# Side-chain choices for a nanobody against a Chryseobacterium protein

The target is a 4'-phosphopantetheinyl transferase superfamily protein from Chryseobacterium.

Target sequence: MMLFDILKKKYRLHMTDNDIRFTKNKKPFFEDAPINFNISHAHHISICGVTEDGEIGIDIEKIQPVKIEDLGFCLTPNEKKKINESMNKDQLIIDIWTRKESLIKLIGKGLTIPLSEIETQSAEDNDTLLYNGQNFNIKKIYIADDYCCYVCSELPIKDISINEFKN

Starting nanobody, numbered sequentially along the chain: QVQLVESGGGLVQAGGSLRLSCAASGSSISDYVIGWYRQAPGKQRDFLAVIYEDDGTQYADSVKGRFTISRDNAKNTAYLQMNSLKVEDTAVYYCAAKREGRINFDYWGQGTQVTVSS

In silico complex, binder last:
């Protein structure tokens, strides 16, 4: 609904659910629209990121208790160290997870990417992720208290606008 | 939604092999990421292996080369083949499941005891 309103109002395009295509790995897209988008849901919040430039990945997660001993296979050595030193371990783990998921969604779910191969805790920059020798751009987005949201792109992320749509 | 039941545990001599099964019901195992964990008395639960929806796998360093995770979607069952067992492998073994994208493993079996004797 919201996405189709944007296409109609801004681009003068009349698209429906029938125009939505899916990659091999179930990432939705429009073949013939001037935008790329990505969708994420957490609890009772749904979010859609839209861009005219390049692919986009977006992820939203509710901050909740996390069992770090069950998740070590997902974490880099740097991430494990930062979590061990943190006063807010659950929040930091979910922040790290949300960053990684935004990249996974950007790439589209082809072959499974081991999450321990994505570095979120570089010494120099909180605005990038490192995967396979390449940096990817991320930006934290405030949506609601007790939620964490990141957008990820191959391109620099600029001029974010947030539009809220209520039932 | 999914219920998991482990089986195949027991007593085995060091150097031996054992195959654990994780039978699922209530949902198709093909919709889940499946993991194997173990817990020895007085210790934290240890990750062993995970198999993703696309059959990609990942192993803990301590078991790599000795343990193999697999699944059979037609039988709705995951497996852990354990070779070259050591006394240190003595523990309760658990299978666990989560949907892809979930942080925590939400579904756990009740565990099966594996005891490796010297």
């Amino acid at each position: 609904m919201m996405l189709f309103d944007i296409l109609k109002k801004k681009y003068r395009l009349h698209m429906t659910d029938n125009d939505i295509r899916f990659t091999k790995n179930k990432k939705p897209f429009f073949e013939d629209a001037p935008i790329n988008f990505n969708i994420s849901h957490a609890h009772h919040i749904s979010i859609c990121g839209v861009t005219e430039d390049g692919e986009i990945g977006i992820d939203i997660e509710k901050i909740q208790p996390v069992k770090i001993e069950d998740l070590g296979f997902c974490l880099t050595p740097n991430e494990k160290k930062k979590i061990n030193e943190s006063m807010n371990k659950d929040q930091l783990i979910i922040d790290i997870w949300t960053r990684k998921e935004s990249l996974i969604k950007l790439i589209g779910k082809g072959l499974t990417i081991p999450l321990s191969e994505i570095e979120t805790q570089s010494a120099e920059d909180n605005d990038t992720l490192l995967y396979n020798g390449q940096n990817f751009n991320i930006k934290k987005i405030y949506i609601a208290d007790d939620y964490c949201c990141y957008v990820c792109s191959e391109l620099p992320i600029k001029d974010i606008s947030i539009n809220e749509f209520k039932n | 939604q999914v219920q998991l039941v482990e089986s195949g545990g027991g007593l085995v001599q060091a150097g031996g092999s054992l195959r654990l099964s994780c039978a699922a019901s209530g949902s198709s195992i093909s919709d889940y990421v499946i993991g194997w964990y173990r817990q020895a008395p007085g210790k934290q639960r240890d990750f062993l292996a995970v198999i993703y929806e696309d059959d990609g796998t990942q192993y803990a360093d301590s078991v790599k080369g000795r343990f193999t995770i697999s699944r059979d979607n037609a039988k709705n069952t995951a497996y852990l083949q354990m070779n070259s067992l050591k006394v240190e492998d003595t523990a309760v073994y658990y299978c666990a499941a989560k949907r892809e994208g979930r942080i925590n493993f939400d579904y756990w079996g009740q565990g099966t005891q594996v005891t490796v004797s010297s």

All structures and outcomes here are computed predictions, untested by experiment.

## Candidate 1

Problem: In the binder's CDR3, G101 grazes target E61, W97 and E101, while I103 packs against target V66 and W97. How does G101->T + I103->G compare with the starting design?

Solution: It ranks lower, so the start is kept. T101 only brushes target E101, and G103 hardly reaches target L71 and W97. Removing the isoleucine side chain probably leaves a hydrophobic patch underfilled.

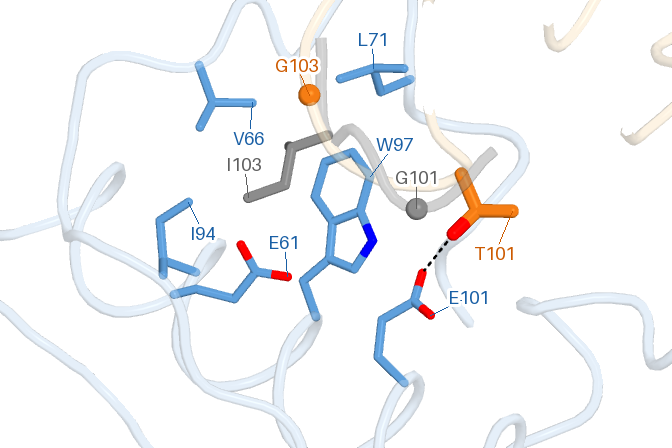
I103->G + G101->T near target V66, L71 and W97, with old side chains gray, new ones orange and target residues blue. Dashes in these pictures mark polar contacts in a single prediction; the text goes by what most predictions agree on, which may be fewer bonds.

## Candidate 2

Problem: Binder V50, in CDR2, rests on target F73, and N104, in CDR3, hydrogen-bonds to the backbone of target P65. What does V50->I + N104->W do?

Solution: It is computed to be strongly unfavorable and is discarded. The model cannot place the binder reliably. Either larger side chain might crowd the interface, but no contacts are available to show this.

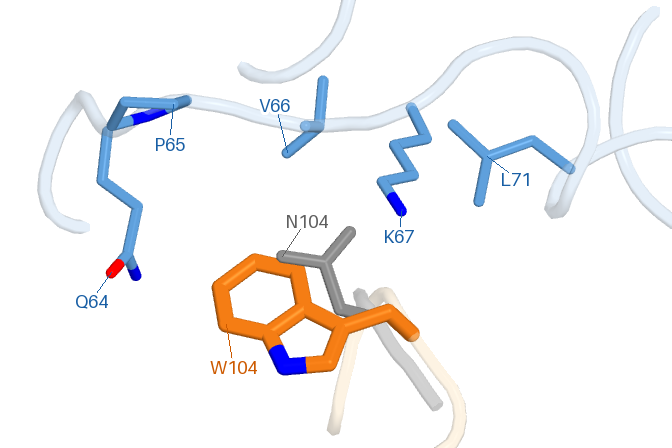
N104->W beside target P65, V66 and K67.

## Candidate 3

Problem: Binder Y52, in CDR2, lies against target T112, I103 against V66 and W97, and N104 bonds to P65. How does Y52->F + I103->L + N104->S fare?

Solution: The candidate is predicted to bind more weakly, and the start stays. L103 keeps its packing and adds target L71, but F52 makes only glancing contact, S104 has no stable partner, and binder Q58 loses target F73. These losses plausibly outweigh the added packing.

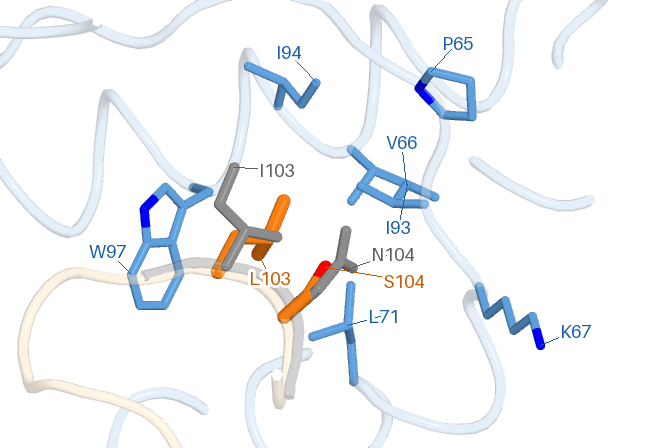
I103->L + N104->S near target P65, V66, L71 and W97.

## Candidate 4

Problem: Binder V33, in CDR1, has no lasting target contact, and R102, in CDR3, skims target W97. What follows from V33->L + R102->S?

Solution: This pair ranks higher and becomes the best design so far. L33 reaches target F73, while S102 still skims W97. Binder Y52 gains target L111 and P114, and binder E53 forms a backbone-to-backbone hydrogen bond with L111, although binder N104 releases P65. Closer CDR2 contact with this target loop may explain the gain.

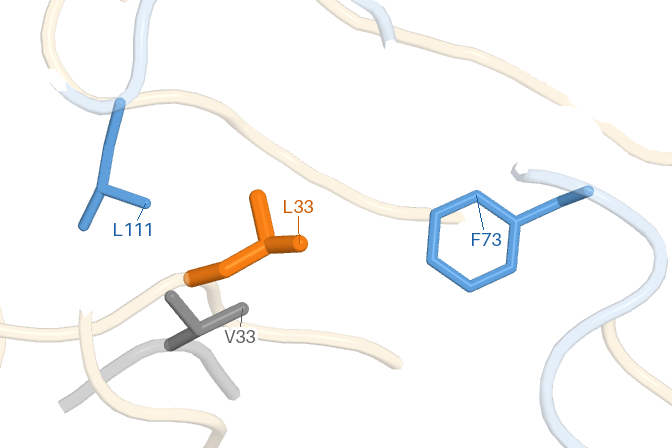
V33->L with target F73 and L111.

## Candidate 5

Problem: Binder S102 lightly touches target W97, and F105, also in CDR3, packs against target F73. How does S102->V + F105->S rank?

Solution: It ranks far lower than candidate 4, which is retained. V102 makes only marginal contacts, and S105 has no steady ones. Losing the aromatic packing on F73 is a likely cost, as is binder E100 approaching the similarly charged target E101.

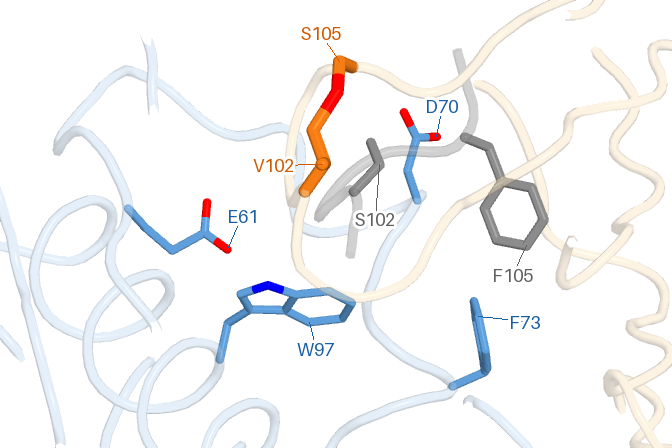
S102->V + F105->S near target D70, F73 and W97.

## Candidate 6

Problem: Binder Y52 spans target L111, T112 and P114, while K98, in CDR3, lies on target W97. What is the effect of Y52->I + K98->R?

Solution: Much weaker binding is predicted, so candidate 4 stands. R98 still packs on W97, but I52 misses P114, and binder E53 loses its bond and packing with L111. Isoleucine may be too short to replace the ring along this loop.

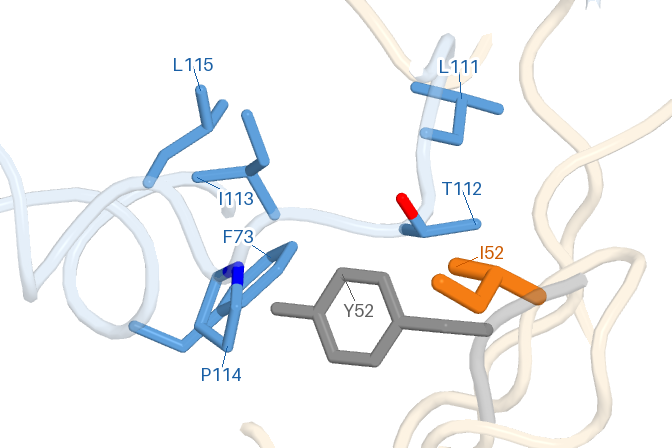
Y52->I beside target L111, T112 and P114.

## Candidate 7

Problem: Binder K98 and F105 pack against the target's helical residues W97 and F73, respectively. What happens with K98->G + F105->D?

Solution: The pair is computed to be highly unfavorable and is dropped. No dependable binding arrangement emerges. Glycine removes a side chain and aspartate brings charge to an aromatic contact, so either could be responsible.

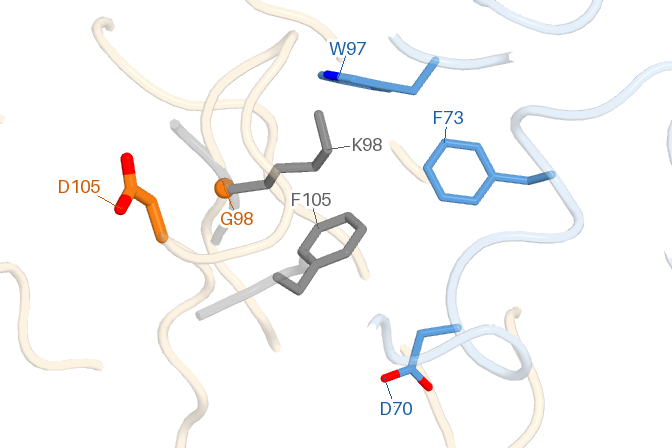
F105->D + K98->G laid onto the earlier design's pose, with target D70, F73 and W97.

## Candidate 8

Problem: Binder Y52 covers target L111, T112 and P114, and E53 packs and bonds with L111. Binder S102 grazes target W97, and F105 meets F73. How does Y52->W + E53->D + S102->R + F105->S compare?

Solution: It ranks far below candidate 4, which stays, and its placement is uncertain. The cause cannot be isolated, though all three candidates replacing F105 have fallen sharply.

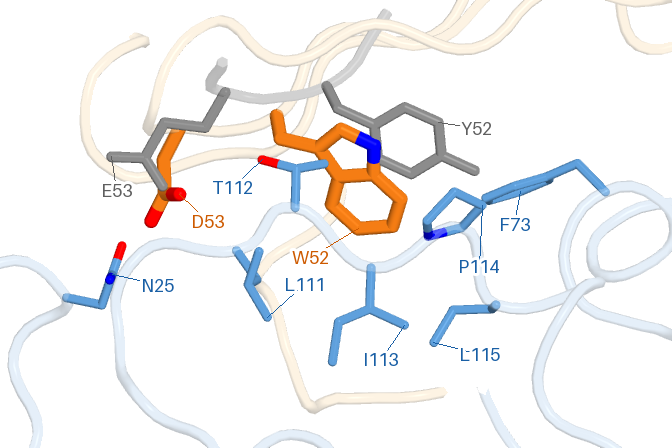
Y52->W + E53->D near target L111, T112 and P114.

## Candidate 9

Problem: Binder D31, in CDR1, brushes target K26 and L111. Binder K98 packs on target W97, and N104 now bonds to the backbone of K67. What does D31->G + K98->H + N104->S give?

Solution: This candidate is predicted to bind more weakly and is set aside. G31 barely reaches target L111, H98 packs on W97 and L111, and S104 trades its hydrogen bond for packing on L71. Binder L33 loses target F73, and binder E100 nears target E101. The lost contacts and charge repulsion may offset the new packing.

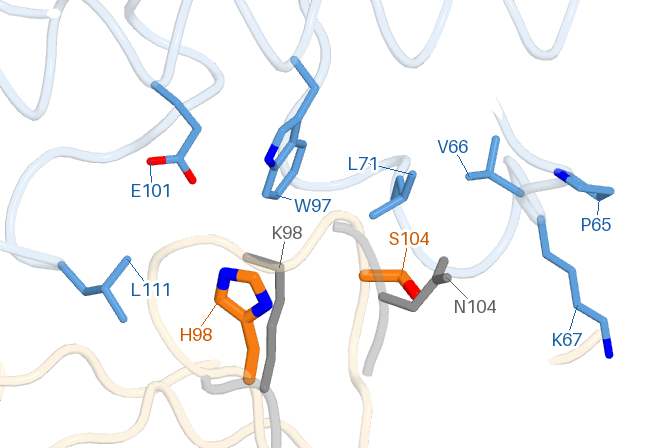
K98->H + N104->S near target K67, L71, W97 and L111.

## Candidate 10

Problem: In CDR1, binder Y32 just reaches target L111, and L33 packs against target F73. How does Y32->R + L33->Y fare?

Solution: It ranks much lower, leaving candidate 4 in place. The binder shifts, and neither new residue holds a contact. Binder Y52 loses target L111 and P114, and E53 loses its backbone bond. The bulkier tyrosine at 33 may displace the neighboring CDR2.

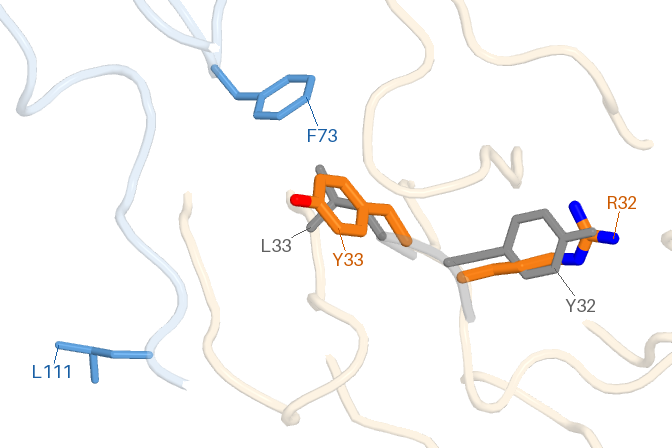
L33->Y + Y32->R with target F73 and L111.

## Candidate 11

Problem: In CDR2, binder E53 packs and bonds with target L111, and D54 packs on T112. Binder G56 and CDR3's R99 have no stable partners. What results from E53->L + D54->E + G56->V + R99->E?

Solution: Tighter binding is predicted, making this the best design so far. L53 preserves both L111 contacts. E54 keeps T112 and adds a salt bridge to target K24 and a hydrogen bond to N25, presumably through its longer reach. V56 packs on target P114, while E99 stays unengaged.

Binder Y52 exchanges T112 for packing and a backbone hydrogen bond at target L115. Binder E100 bonds to the L111 backbone, and L33 leaves F73. Broader coverage of this region probably helps, though no single replacement can take the credit.

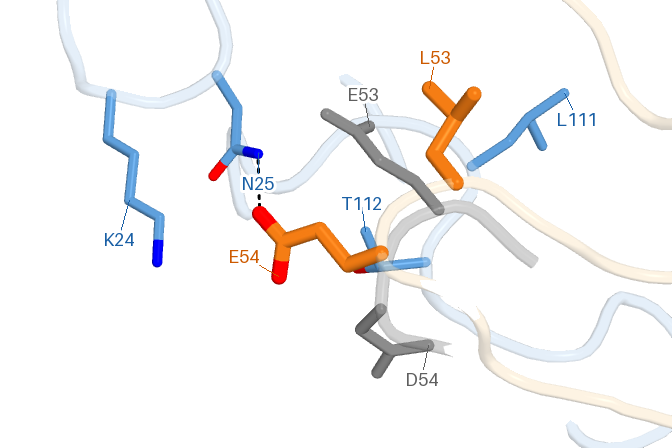
E53->L + D54->E near target K24, N25, L111 and T112.

## Candidate 12

Problem: Binder L53 holds target L111, and E54 engages K24, N25 and T112. Binder G101 grazes target E61 and W97, and N104 bonds to K67. How does L53->V + E54->D + G101->E + N104->G rank?

Solution: It ranks lower than candidate 11, which is kept. V53 retains L111, but D54 keeps only T112 and G104 loses the backbone bond. Binder E101 forms a salt bridge with target K105, yet sits near the acidic target D59. That bridge apparently cannot repay these costs and the loss of packing on target P114 and L115.

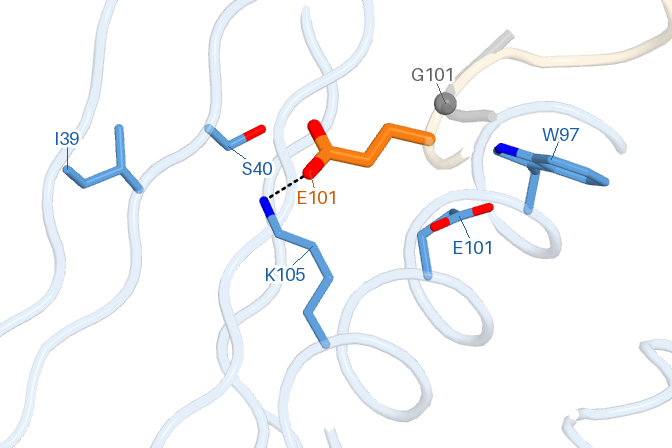
G101->E near target W97, E101 and K105.

## Candidate 13

Problem: Binder Y52 packs on target L111, I113, P114 and L115 and bonds to the L115 backbone. Binder L53 packs and bonds with L111. What does Y52->P + L53->A do?

Solution: The pair is computed to be very unfavorable and is not kept. Neither new residue maintains a contact, and binder E54 and K98 lose target T112 and W97, respectively. Smaller side chains, and proline's restricted backbone, probably loosen CDR2's hold.

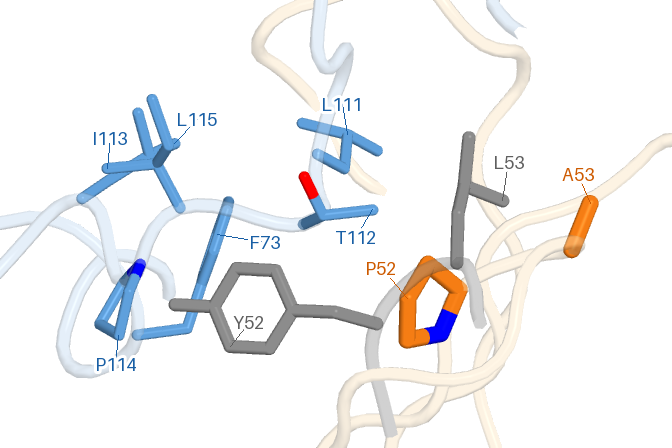
Y52->P + L53->A beside target residues L111 to L115.

## Candidate 14

Problem: Binder Y52 lies along target L111 and I113 to L115, E54 meets K24, N25 and T112, V56 rests on P114, and S102 skims W97. What about Y52->D + E54->Y + V56->H + S102->I?

Solution: Predicted binding is far weaker, so candidate 11 remains. In a shifted pose, D52 packs and bonds with target L111, Y54 packs on K26, and H56 contacts N25, K109, L111 and T112. I102 has no steady partner, and binder L53 loses L111. The new contacts seem to be poor substitutes for the original fit.

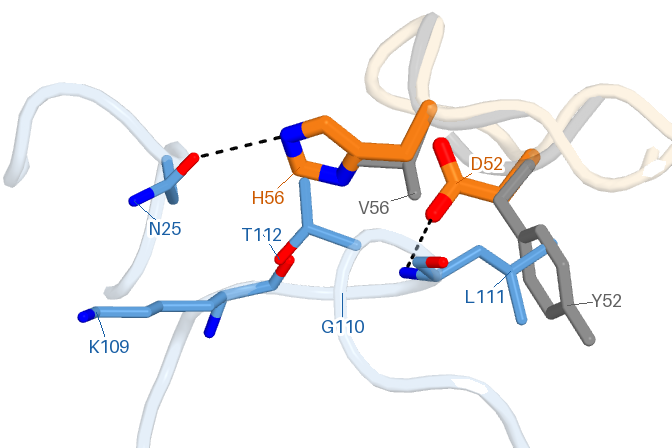
Y52->D + V56->H near target N25, K109, L111 and T112, with the old binder laid onto the new pose.

## Candidate 15

Problem: Binder Y32 has no persistent contact, S102 brushes target W97, and I103 packs among target V66, L71, I94 and W97. How does Y32->D + S102->P + I103->P compare?

Solution: It ranks higher and takes over as the best design so far. D32 remains unengaged, P102 packs on target Q64, and P103 keeps all four hydrophobic partners. Binder G101 gains a backbone hydrogen bond to target W97 and N104 regains P65, while E100 loses L111. The prolines may stiffen CDR3 in a shape that suits this surface.

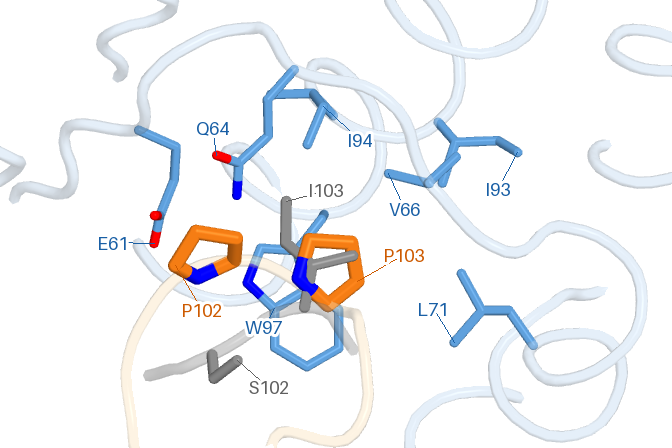
I103->P + S102->P near target Q64, V66, L71, I94 and W97.

## Candidate 16

Problem: Binder P103 packs on target V66, L71, I94 and W97. Binder N104 packs on V66 and bonds to the P65 and K67 backbones. What follows from P103->V + N104->Y?

Solution: The change is computed to be unfavorable, and candidate 15 is retained. V103 packs only on W97, Y104 merely grazes target Q64 and L71, and binder E100 approaches target E101. Tyrosine likely cannot reproduce the compact amide's backbone bonds.

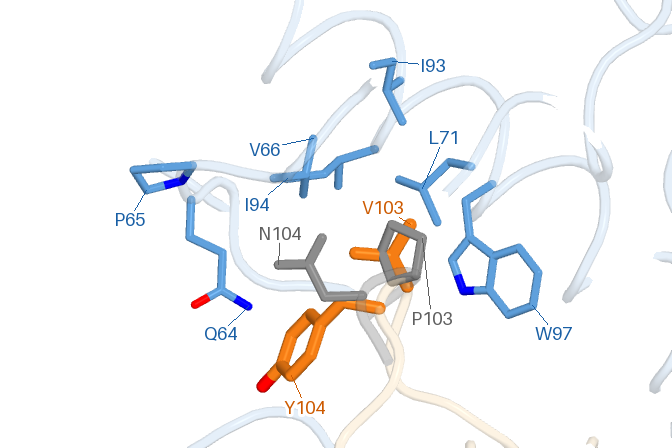
P103->V + N104->Y near target P65, V66, L71 and W97.

## Candidate 17

Problem: Binder V50 rests on target F73, G101 bonds through its backbone to W97, and P102 packs on Q64. How does V50->D + G101->P + P102->S fare?

Solution: It ranks far lower and is discarded, with no trustworthy pose. Charge beside F73 or a distorted CDR3 turn could explain this, but neither is established.

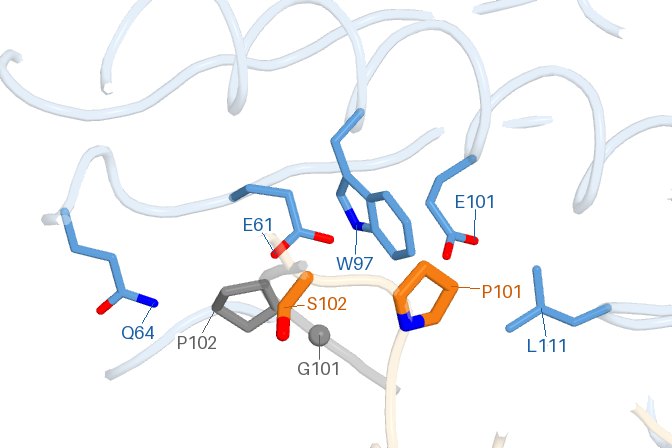
G101->P + P102->S laid onto the earlier design's pose, with target Q64, W97 and E101.

## The final design

Candidate 15 is the overall best. It ranks far above the start, has a confidently predicted interface, and carries Y32->D + V33->L + E53->L + D54->E + G56->V + R99->E + S102->P + I103->P.

Final sequence: QVQLVESGGGLVQAGGSLRLSCAASGSSISDDLIGWYRQAPGKQRDFLAVIYLEDVTQYADSVKGRFTISRDNAKNTAYLQMNSLKVEDTAVYYCAAKEEGPPNFDYWGQGTQVTVSS

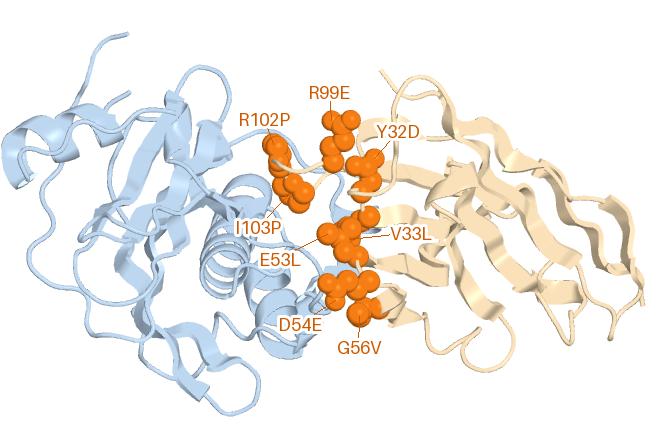
The final complex, with the target pale blue, the binder pale orange and side chains that differ from the start as orange spheres.

## What this target wants

Along target L111 to L115, the predictions favor tyrosine at binder 52, flanked by hydrophobic L33, L53 and V56, with glutamate at 54 reaching target N25.

Around target F73, they favor aromatic F47 and F105, compact V50 and hydrogen-bonding Q58. Target D70 is held by framework Y37, R45 and W108, which were never varied. Binder D31 adds a salt bridge to target K26.

At the patch formed by target V66, L71, I94 and W97, they favor lysine at binder 98, glycine at 101, prolines at 102 and 103, and asparagine at 104 to bond with the target backbone.

The predictions argue against replacing binder V50, Y52, K98, N104 or F105, stripping the side chain from 103, or bringing acidic groups near target D59 and E101. Every candidate combines replacements, so these preferences for individual positions remain inferences.